A nanobody against a bacterial histidine kinase

Target, a bacterial histidine kinase, possibly a single domain of it: MQDVAEISLEELLQSAVMDIYHPAQQANIDVRLQLNAHDVIRTGQPLLLSLLVRNLLDNAIRYSPQGSVVDVTLHARSFTVRDNALV

Starting nanobody, numbered sequentially like the target: QVQLVEYGGGSVQAGGYLRLSCVASGSTSGIGTMGWYRQAPGKERELVASITKSGTTHYADSVKGRFTISRDNAKNTVYLQMNSLKPEDTAVYYCAALAPGRIATFYWGQGTQVTVSS

Backbone model:
């Protein structure tokens, strides 16, 4: 189990998006990252938080319809992952 | 607008080493995480390594312990030191940069060929 550290959410989200970029392109899903806050620091376990973020993105890619846009948005105290598909 | 230019590709024998560099130019103040992808013939493009602006690194399992990513923020340059090269590392290597903002932009270089012969 990784120890507690200070975590930049901006950098964590950037790394996660970079990691899932290819799977998203193969699924014809446009992943967008929007930063509405900067220098958002959270105390936590970096490996655990990274796994949580990756699982959220994998699920969004896996269960979103082809042609969907997945918005990852960073707020001052949170982030959201949202499927914006239109029928 | 950001342009990425890769340097350092080439041919080497198995067990050899190469060092790639990628220089970003243009509106570089917004660049966050940078990294290297590769695409081998008949294979999908894959992330090899990435590095955040603060220096946190991530590596694909297939290159861990052999490749080292680093960056010089003052020069807007990212490096990939590739040691103990194997024929399986043969690919076109692409530099990538993520420039977040209101809407993030993903920038790509043109790619540089790395060939590792047995």
């Amino acid at each position: 189990m990784q120890d507690v550290a200070e975590i930049s959410l901006e950098e964590l989200l950037q790394s996660a998006v970079m990691d899932i970029y290819h799977p998203a392109q193969q699924a014809n899903i446009d992943v967008r990252l929007q930063l509405n806050a900067h220098d958002v620091i959270r105390t936590g376990q970096p490996l655990l938080l990274s796994l949580l973020v990756r699982n959220l993105l994998d699920n969004a890619i896996r269960y979103s319809p082809q042609g969907s846009v997945v918005d990852v948005t960073l707020h001052a105290r949170s982030f959201t992952v949202r499927d914006n598909a239109l029928v | 607008q950001v342009q990425l230019v890769e340097y350092g590709g080439g041919s080497v024998q198995a067990g050899g080493y190469l060092r790639l560099s990628c220089v970003a130019s243009g509106s570089t103040s917004g660049i966050g995480t940078m990294g290297w992808y590769r695409q081998a013939p008949g294979k999908e493009r894959e992330l090899v390594a990435s590095i955040t602006k603060s220096g946190t690194t991530h590596y694909a399992d297939s290159v861990k312990g052999r490749f080292t990513i680093s960056r010089d923020n003052a020069k807007n340059t990212v490096y990939l030191q590739m040691n103990s090269l194997k024929p399986e590392d043969t690919a076109v290597y692409y530099c990538a940069a993520l420039a977040p903002g209101r809407i993030a932009t993903f920038y790509w270089g043109q790619g540089t060929q790395v060939t590792v012969s047995s």

All structures and binding changes described here were computed predictions, with none measured in the laboratory.

1. Predicted binding for the variant with His58 to Trp in CDR2 and Arg102 to Thr in CDR3 was level with the starting design, which remained the current lead. Neither side chain at position 58 made steady contact, and Thr102, like the arginine, only grazed the target's Gln34. Both side chains appeared peripheral.

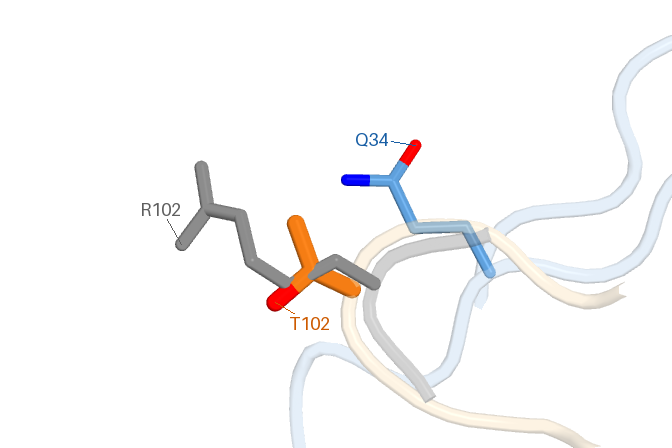
Arg102 to Thr near target Gln34, with the old side chain gray, the new one orange and target residues blue. Dashes in these pictures mark polar contacts in a single prediction; the text counts only contacts that most of the models share.

2. The expected effect on affinity of Leu98 to Arg and Arg102 to Val, both in CDR3, was strongly detrimental. No reliable complex emerged. Leu98 had rested against the target's helical Gln14, where a long, charged side chain may have fitted poorly, although the two changes were not separated.

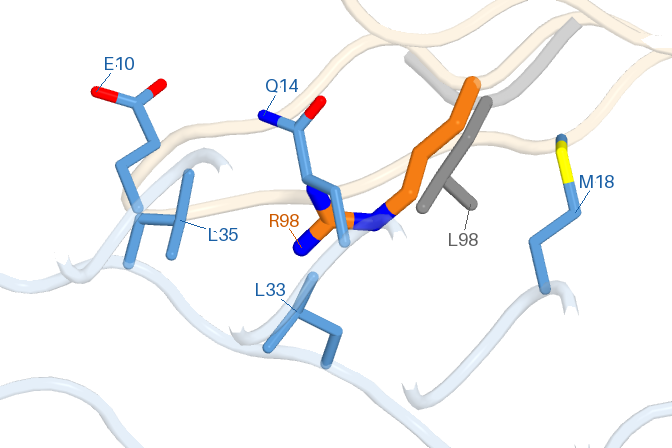
Leu98 to Arg, overlaid on the earlier pose, near target Gln14 and Met18.

3. When His58 to Leu and Pro100 to Trp were introduced, the predicted complex was much weaker, with no dependable binding geometry. His58 had lacked a steady partner, whereas Pro100 in CDR3 had lain against the target's Leu35. The large indole possibly crowded that site.

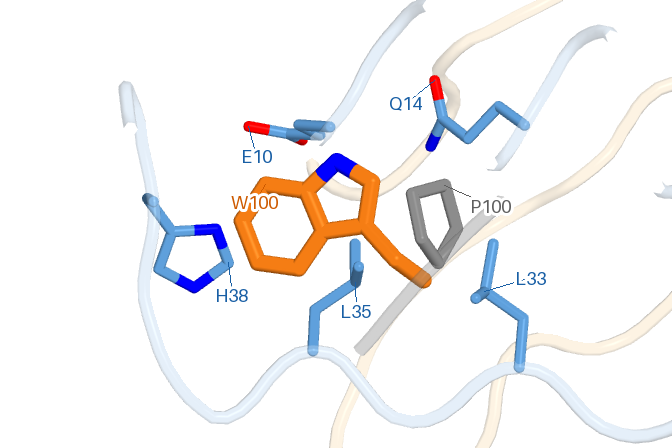
Pro100 to Trp near target Gln14, Leu35 and His38.

4. With Thr33 to Asn in CDR1 and Ser50 to Asn in CDR2, predicted binding was stronger, and the variant became the current lead. Asn33 gave up one hydrogen bond to the target's Gln14 but kept the backbone bond and the packing against Gln14 and Met18. Both asparagines hydrogen-bonded to the target's Ser15, and Asn50 packed against Ser15 and Met18, which Ser50 had hardly reached. Short amides apparently suited this partly polar helix face.

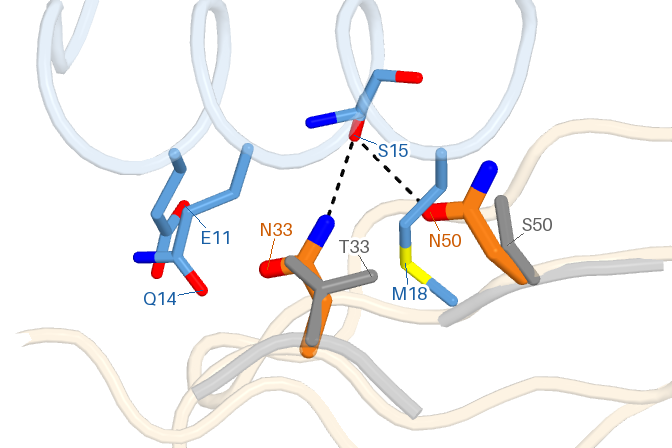
Thr33 to Asn and Ser50 to Asn beside target Gln14, Ser15 and Met18.

5. For His58 to Asn together with Pro100 to Leu, the predicted effect on affinity was beneficial, and both were carried forward. Position 58 still only brushed the target's Ser15. Leu100 retained proline's contact with the target's Leu35 and also reached Gln14, so bridging strand and helix was a plausible source of the gain.

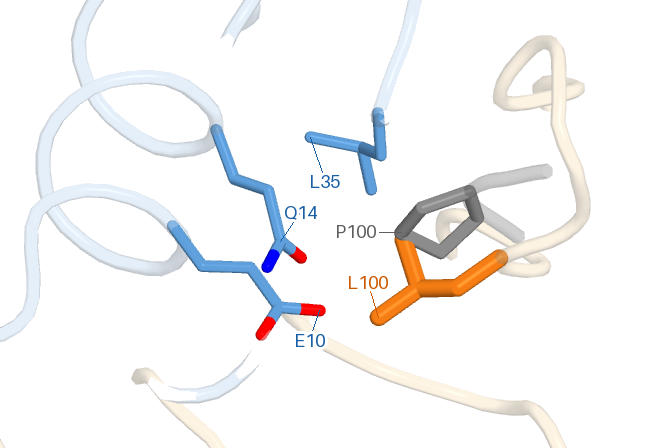
Pro100 to Leu near target Gln14 and Leu35.

6. Introducing Asn33 to Tyr, Asn50 to Ser and, in CDR3, Ile103 to Gly gave a far weaker predicted complex that could not be placed reliably. Both amides that had bonded to the target's Ser15 were gone. A bulky ring against the helix, or a looser CDR3 with glycine, might have compounded the loss.

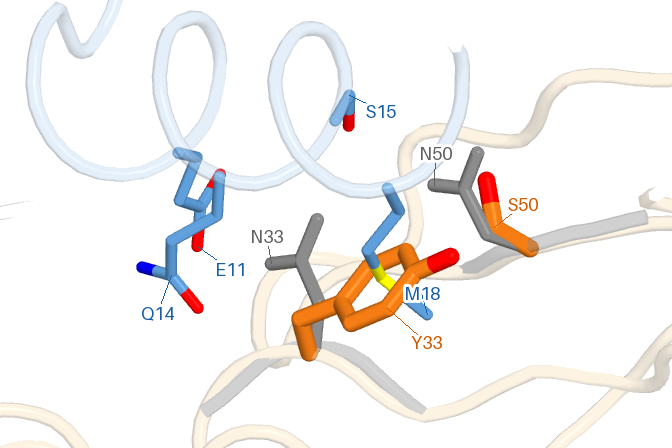
Asn33 to Tyr and Asn50 to Ser, overlaid on the earlier pose, near target Ser15 and Met18.

7. The variant with Asn50 to Gly, Arg102 to Met and Ile103 to Val was predicted to bind less strongly than the current lead. Met102 preserved a backbone hydrogen bond with the target's Leu35, and position 103 stayed marginal. Glycine, having no side chain, lost the contacts with the target's Ser15 and Met18, which seemed the likeliest cost. The nanobody's framework contacts also shifted.

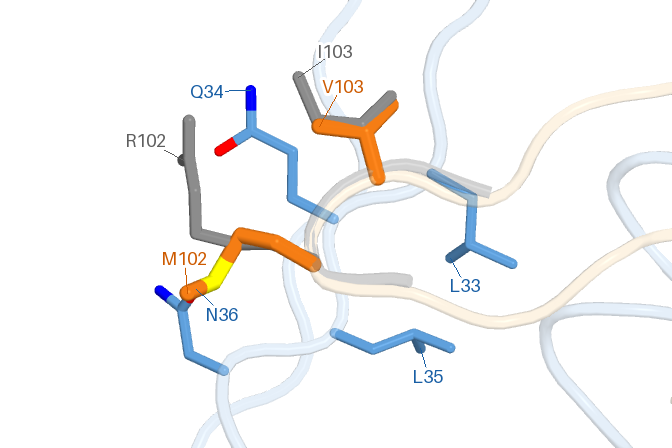
Arg102 to Met and Ile103 to Val along target Leu33 to Asn36.

8. The computed effect on affinity of Asn50 to Ser, Ala99 to Val and Leu100 to Pro was detrimental. Ser50 touched the target's Met18 but made no bond to Ser15, and Pro100 kept the target's Leu35 but lost Gln14. Position 99 in CDR3 made no steady contact either way. Two earlier additions to the interface were thus undone together.

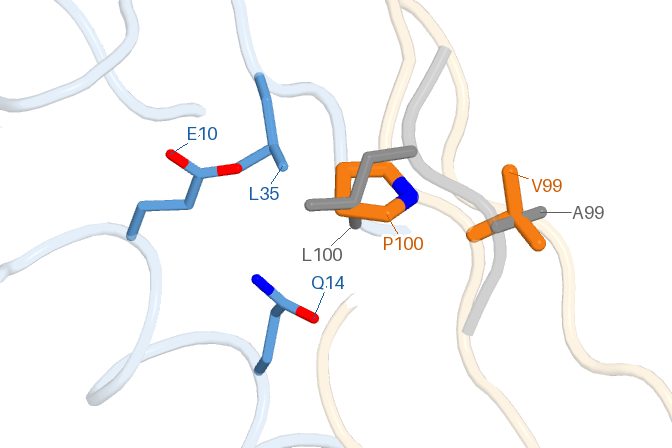
Leu100 to Pro and Ala99 to Val near target Gln14 and Leu35.

9. When Thr52 to Ser and Ser54 to Arg in CDR2 were combined with Leu100 to Met, the modelled complex was weaker. Ser52 and Met100 kept their predecessors' contacts. Arg54 retained the backbone bond to the target's Glu11 but exchanged serine's side-chain bond for packing, despite the complementary charge. The nanobody's Asn33 also lost its hold on the target's Ser15 and Met18.

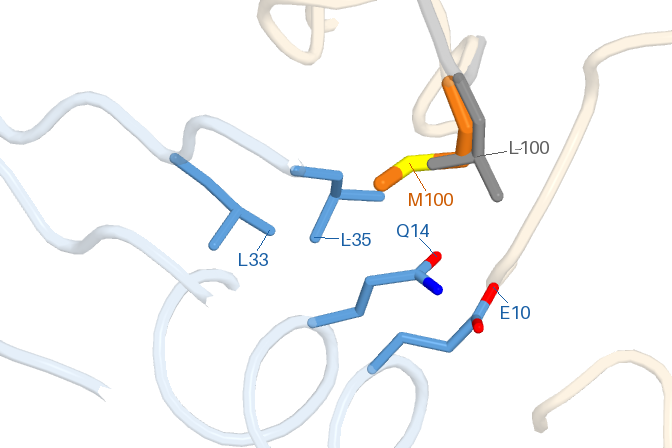
Leu100 to Met near target Gln14, Leu33 and Leu35.

10. Predicted binding strength with Thr52 to Met and Arg102 to Lys fell far below that of the current lead, and no credible arrangement was found. Thr52 had hydrogen-bonded to the target's Glu11, a role that methionine's longer, nonpolar side chain could not fill. Lysine conserved the charge at position 102 and seemed the less likely cause.

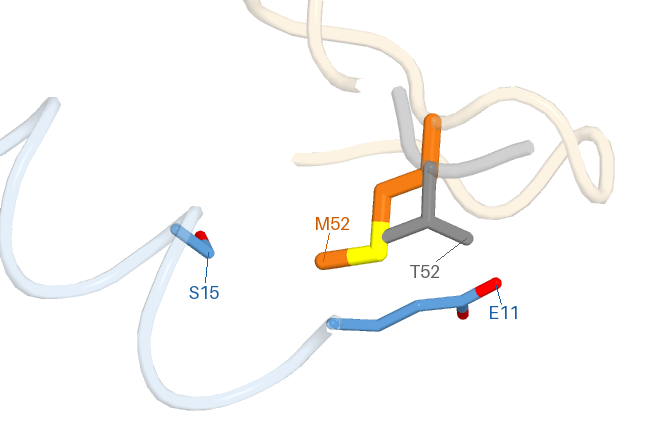
Thr52 to Met near target Glu11 and Ser15.

11. Asn50 to Ser paired with Leu98 to Ile had a strongly detrimental effect on predicted affinity. Ser50 lost the bond to the target's Ser15 and scarcely reached Met18. Ile98 still packed against the target's Gln14 and Met18, but the nanobody's Tyr37, Glu44 and Leu100 each lost a contact. Branching closer to the backbone may have disturbed the fit, though the contacts did not fully explain so large a drop.

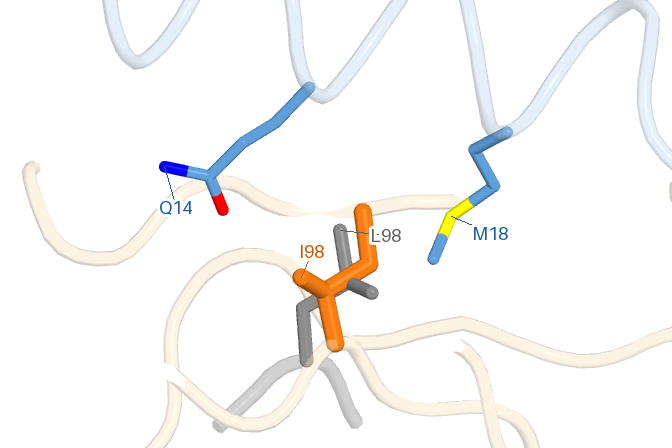
Leu98 to Ile beside target Gln14 and Met18.

12. With Gly30 to Arg and Ile31 to Leu in CDR1, plus Gly101 to Arg in CDR3, the predicted complex was tighter, and this variant became the current lead. Arg30 formed a hydrogen bond to His38 in a target loop, where glycine had made no steady contact. Leu31 remained unengaged and Arg101 only skimmed the target's Leu35. The longer reach of Arg30 offered an explanation, but it was not tested alone.

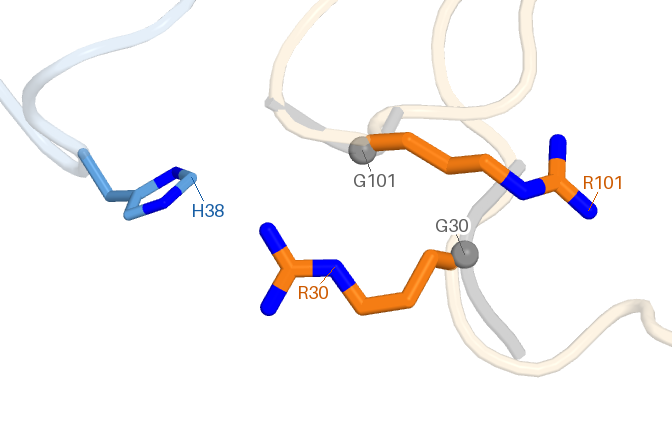
Gly30 to Arg and Gly101 to Arg, shown with target His38.

13. Binding for the variant with Asn33 to Thr, Thr52 to Ser and Leu100 to Ile was predicted to be much weaker. Thr33 traded the bond to the target's Ser15 for a second one to Gln14, while Ser52 and Ile100 kept the same partners. The nanobody's Asn50 lost its packing on the target's Met18, and Ser54 its backbone bond to Glu11. New contacts elsewhere evidently did not compensate.

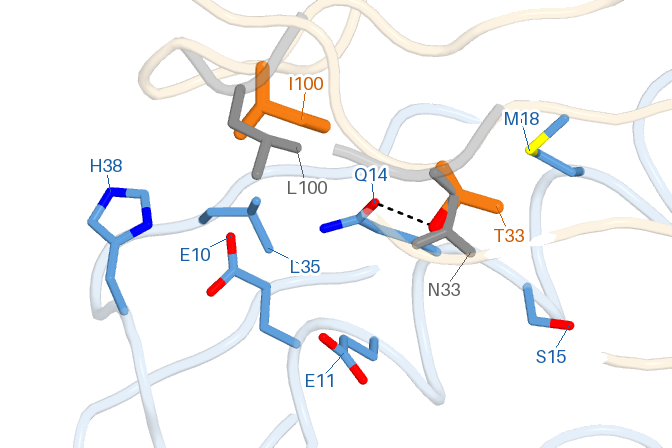
Asn33 to Thr and Leu100 to Ile near target Gln14, Ser15, Met18 and Leu35.

14. The expected effect on affinity of Arg30 to Leu, Asn50 to Gln and Leu98 to Glu was severely detrimental, leaving no trustworthy complex. Leucine could not hydrogen-bond to the target's His38, glutamine lengthened the amide that had met Ser15, and glutamate put a charge where leucine had packed on Gln14 and Met18. Any of these could have contributed.

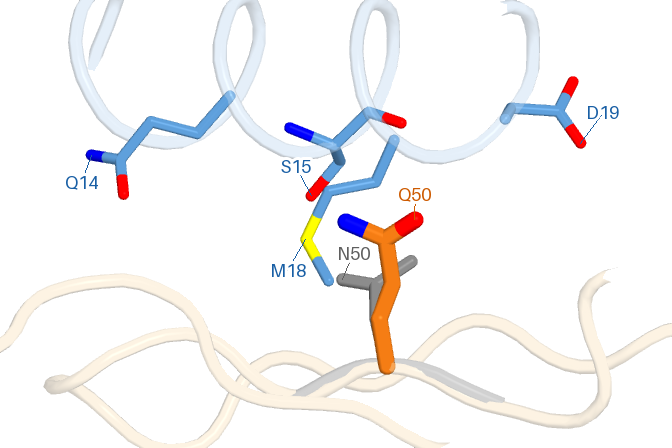
Asn50 to Gln, overlaid on the earlier pose, near target Ser15, Met18 and Asp19.

15. When Ser54 to Lys and Ile103 to Tyr were introduced, predicted binding was essentially no different, and the current lead was retained. Tyr103 packed against Arg32 and Gln34 of the target's strand and hydrogen-bonded to Gln34, where isoleucine had made only glancing contact. Lys54 lost serine's side-chain bond to the target's Glu11. A gain and a loss may have cancelled.

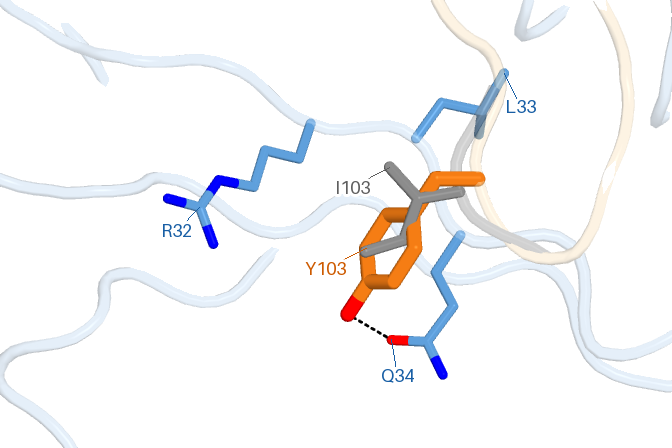
Ile103 to Tyr beside target Arg32, Leu33 and Gln34.

16. The variant with Asn33 to Asp and Arg101 to Glu had far lower predicted binding strength and no well-defined position on the target. Aspartate resembles asparagine in shape but lacks its side-chain hydrogen-bond donor. That difference, or a negative charge near the target's Glu11, may have mattered more than reversing the charge at the marginal position 101.

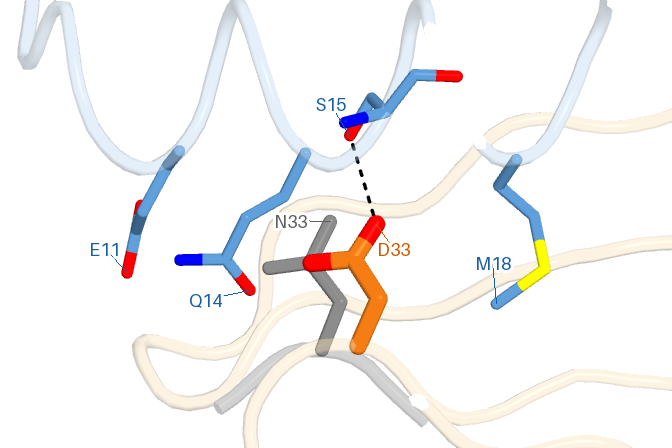
Asn33 to Asp near target Glu11, Gln14, Ser15 and Met18.

17. For Asn50 to Ser, Leu98 to Ile and Arg101 to Glu, the modelled effect on affinity was detrimental. Ser50 again lacked the bond to the target's Ser15, while Ile98 kept leucine's partners and Glu101 stayed marginal. A defined complex survived with Glu101, which pointed toward Asp33 as the greater problem in the preceding variant.

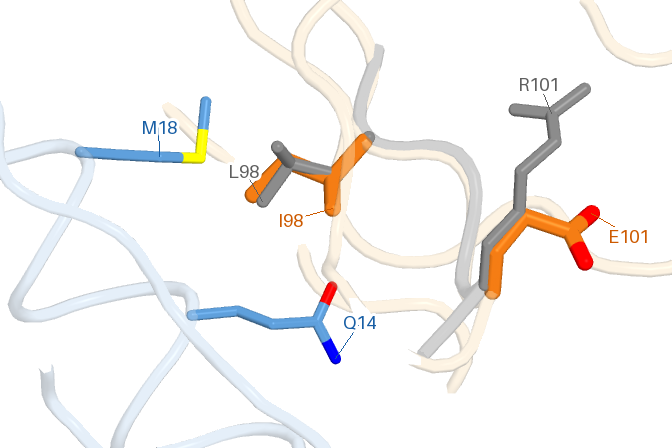
Leu98 to Ile near target Gln14 and Met18, in the variant also carrying Arg101 to Glu.

18. On introducing Asn50 to Phe and Ser54 to Asn, the predicted complex became much weaker and its geometry uncertain. Phenylalanine could not hydrogen-bond to the target's Ser15 and was perhaps too bulky beside Met18. The hydroxyl that had bonded to the target's Glu11 was removed at the same time.

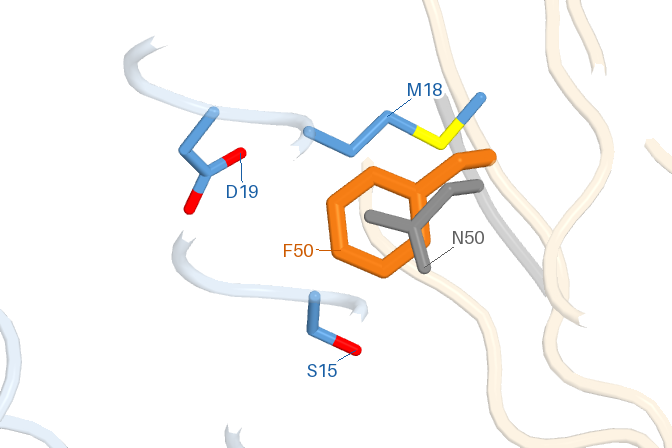
Asn50 to Phe near target Ser15, Met18 and Asp19.

19. Predicted binding for the variant with Arg30 to Leu and Ser54 to Met was weaker than for the current lead. Leu30 lost contact with the target's His38, and Met54 kept the backbone bond to the target's Glu11 but packed where serine's hydroxyl had bonded. Nonpolar replacements had removed two hydrogen bonds, probably explaining the decline.

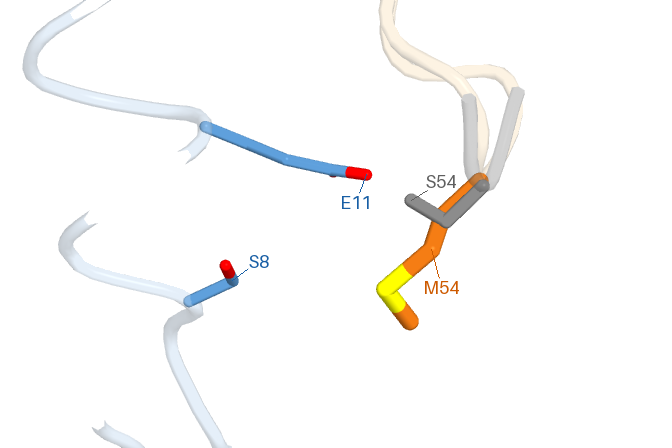
Ser54 to Met near target Ser8 and Glu11.

Variant 12 was the best design overall, predicted to bind far more strongly than the start and with a confidently modelled interface. It carried Arg30, Leu31, Asn33, Asn50, Asn58, Leu100 and Arg101.

Final nanobody: QVQLVEYGGGSVQAGGYLRLSCVASGSTSRLGNMGWYRQAPGKERELVANITKSGTTNYADSVKGRFTISRDNAKNTVYLQMNSLKPEDTAVYYCAALALRRIATFYWGQGTQVTVSS

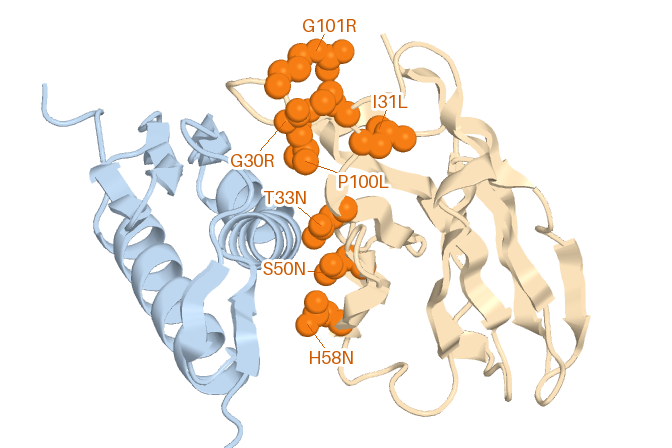
The final complex, with the target pale blue, the nanobody pale orange and side chains differing from the start as orange spheres.

The predictions favored short polar side chains against the target's helix: nanobody Asn33 and Asn50 for target Ser15, and the hydroxyls of Thr52 and Ser54 for target Glu11. They favored leucine at nanobody positions 98 and 100, covering target Gln14, Met18 and Leu35, and Arg30 reaching target His38. The nanobody's unchanged Tyr37, Phe106 and Trp108 packed around target Met18, Tyr21 and His22, while the backbone of Arg102 and Ala104 paired with the target's strand at Leu35 and Leu33.

The predictions disfavored bulky rings at nanobody positions 33, 50 and 100, charges at 33 and 98, and loss of the hydroxyl at 52. Even conservative replacements at 50, 98 and 100 appeared only in variants with weaker predicted binding than their lead, whereas 58 and 101 to 103 seemed more permissive. Because changes always came in combination, these preferences remained inferences.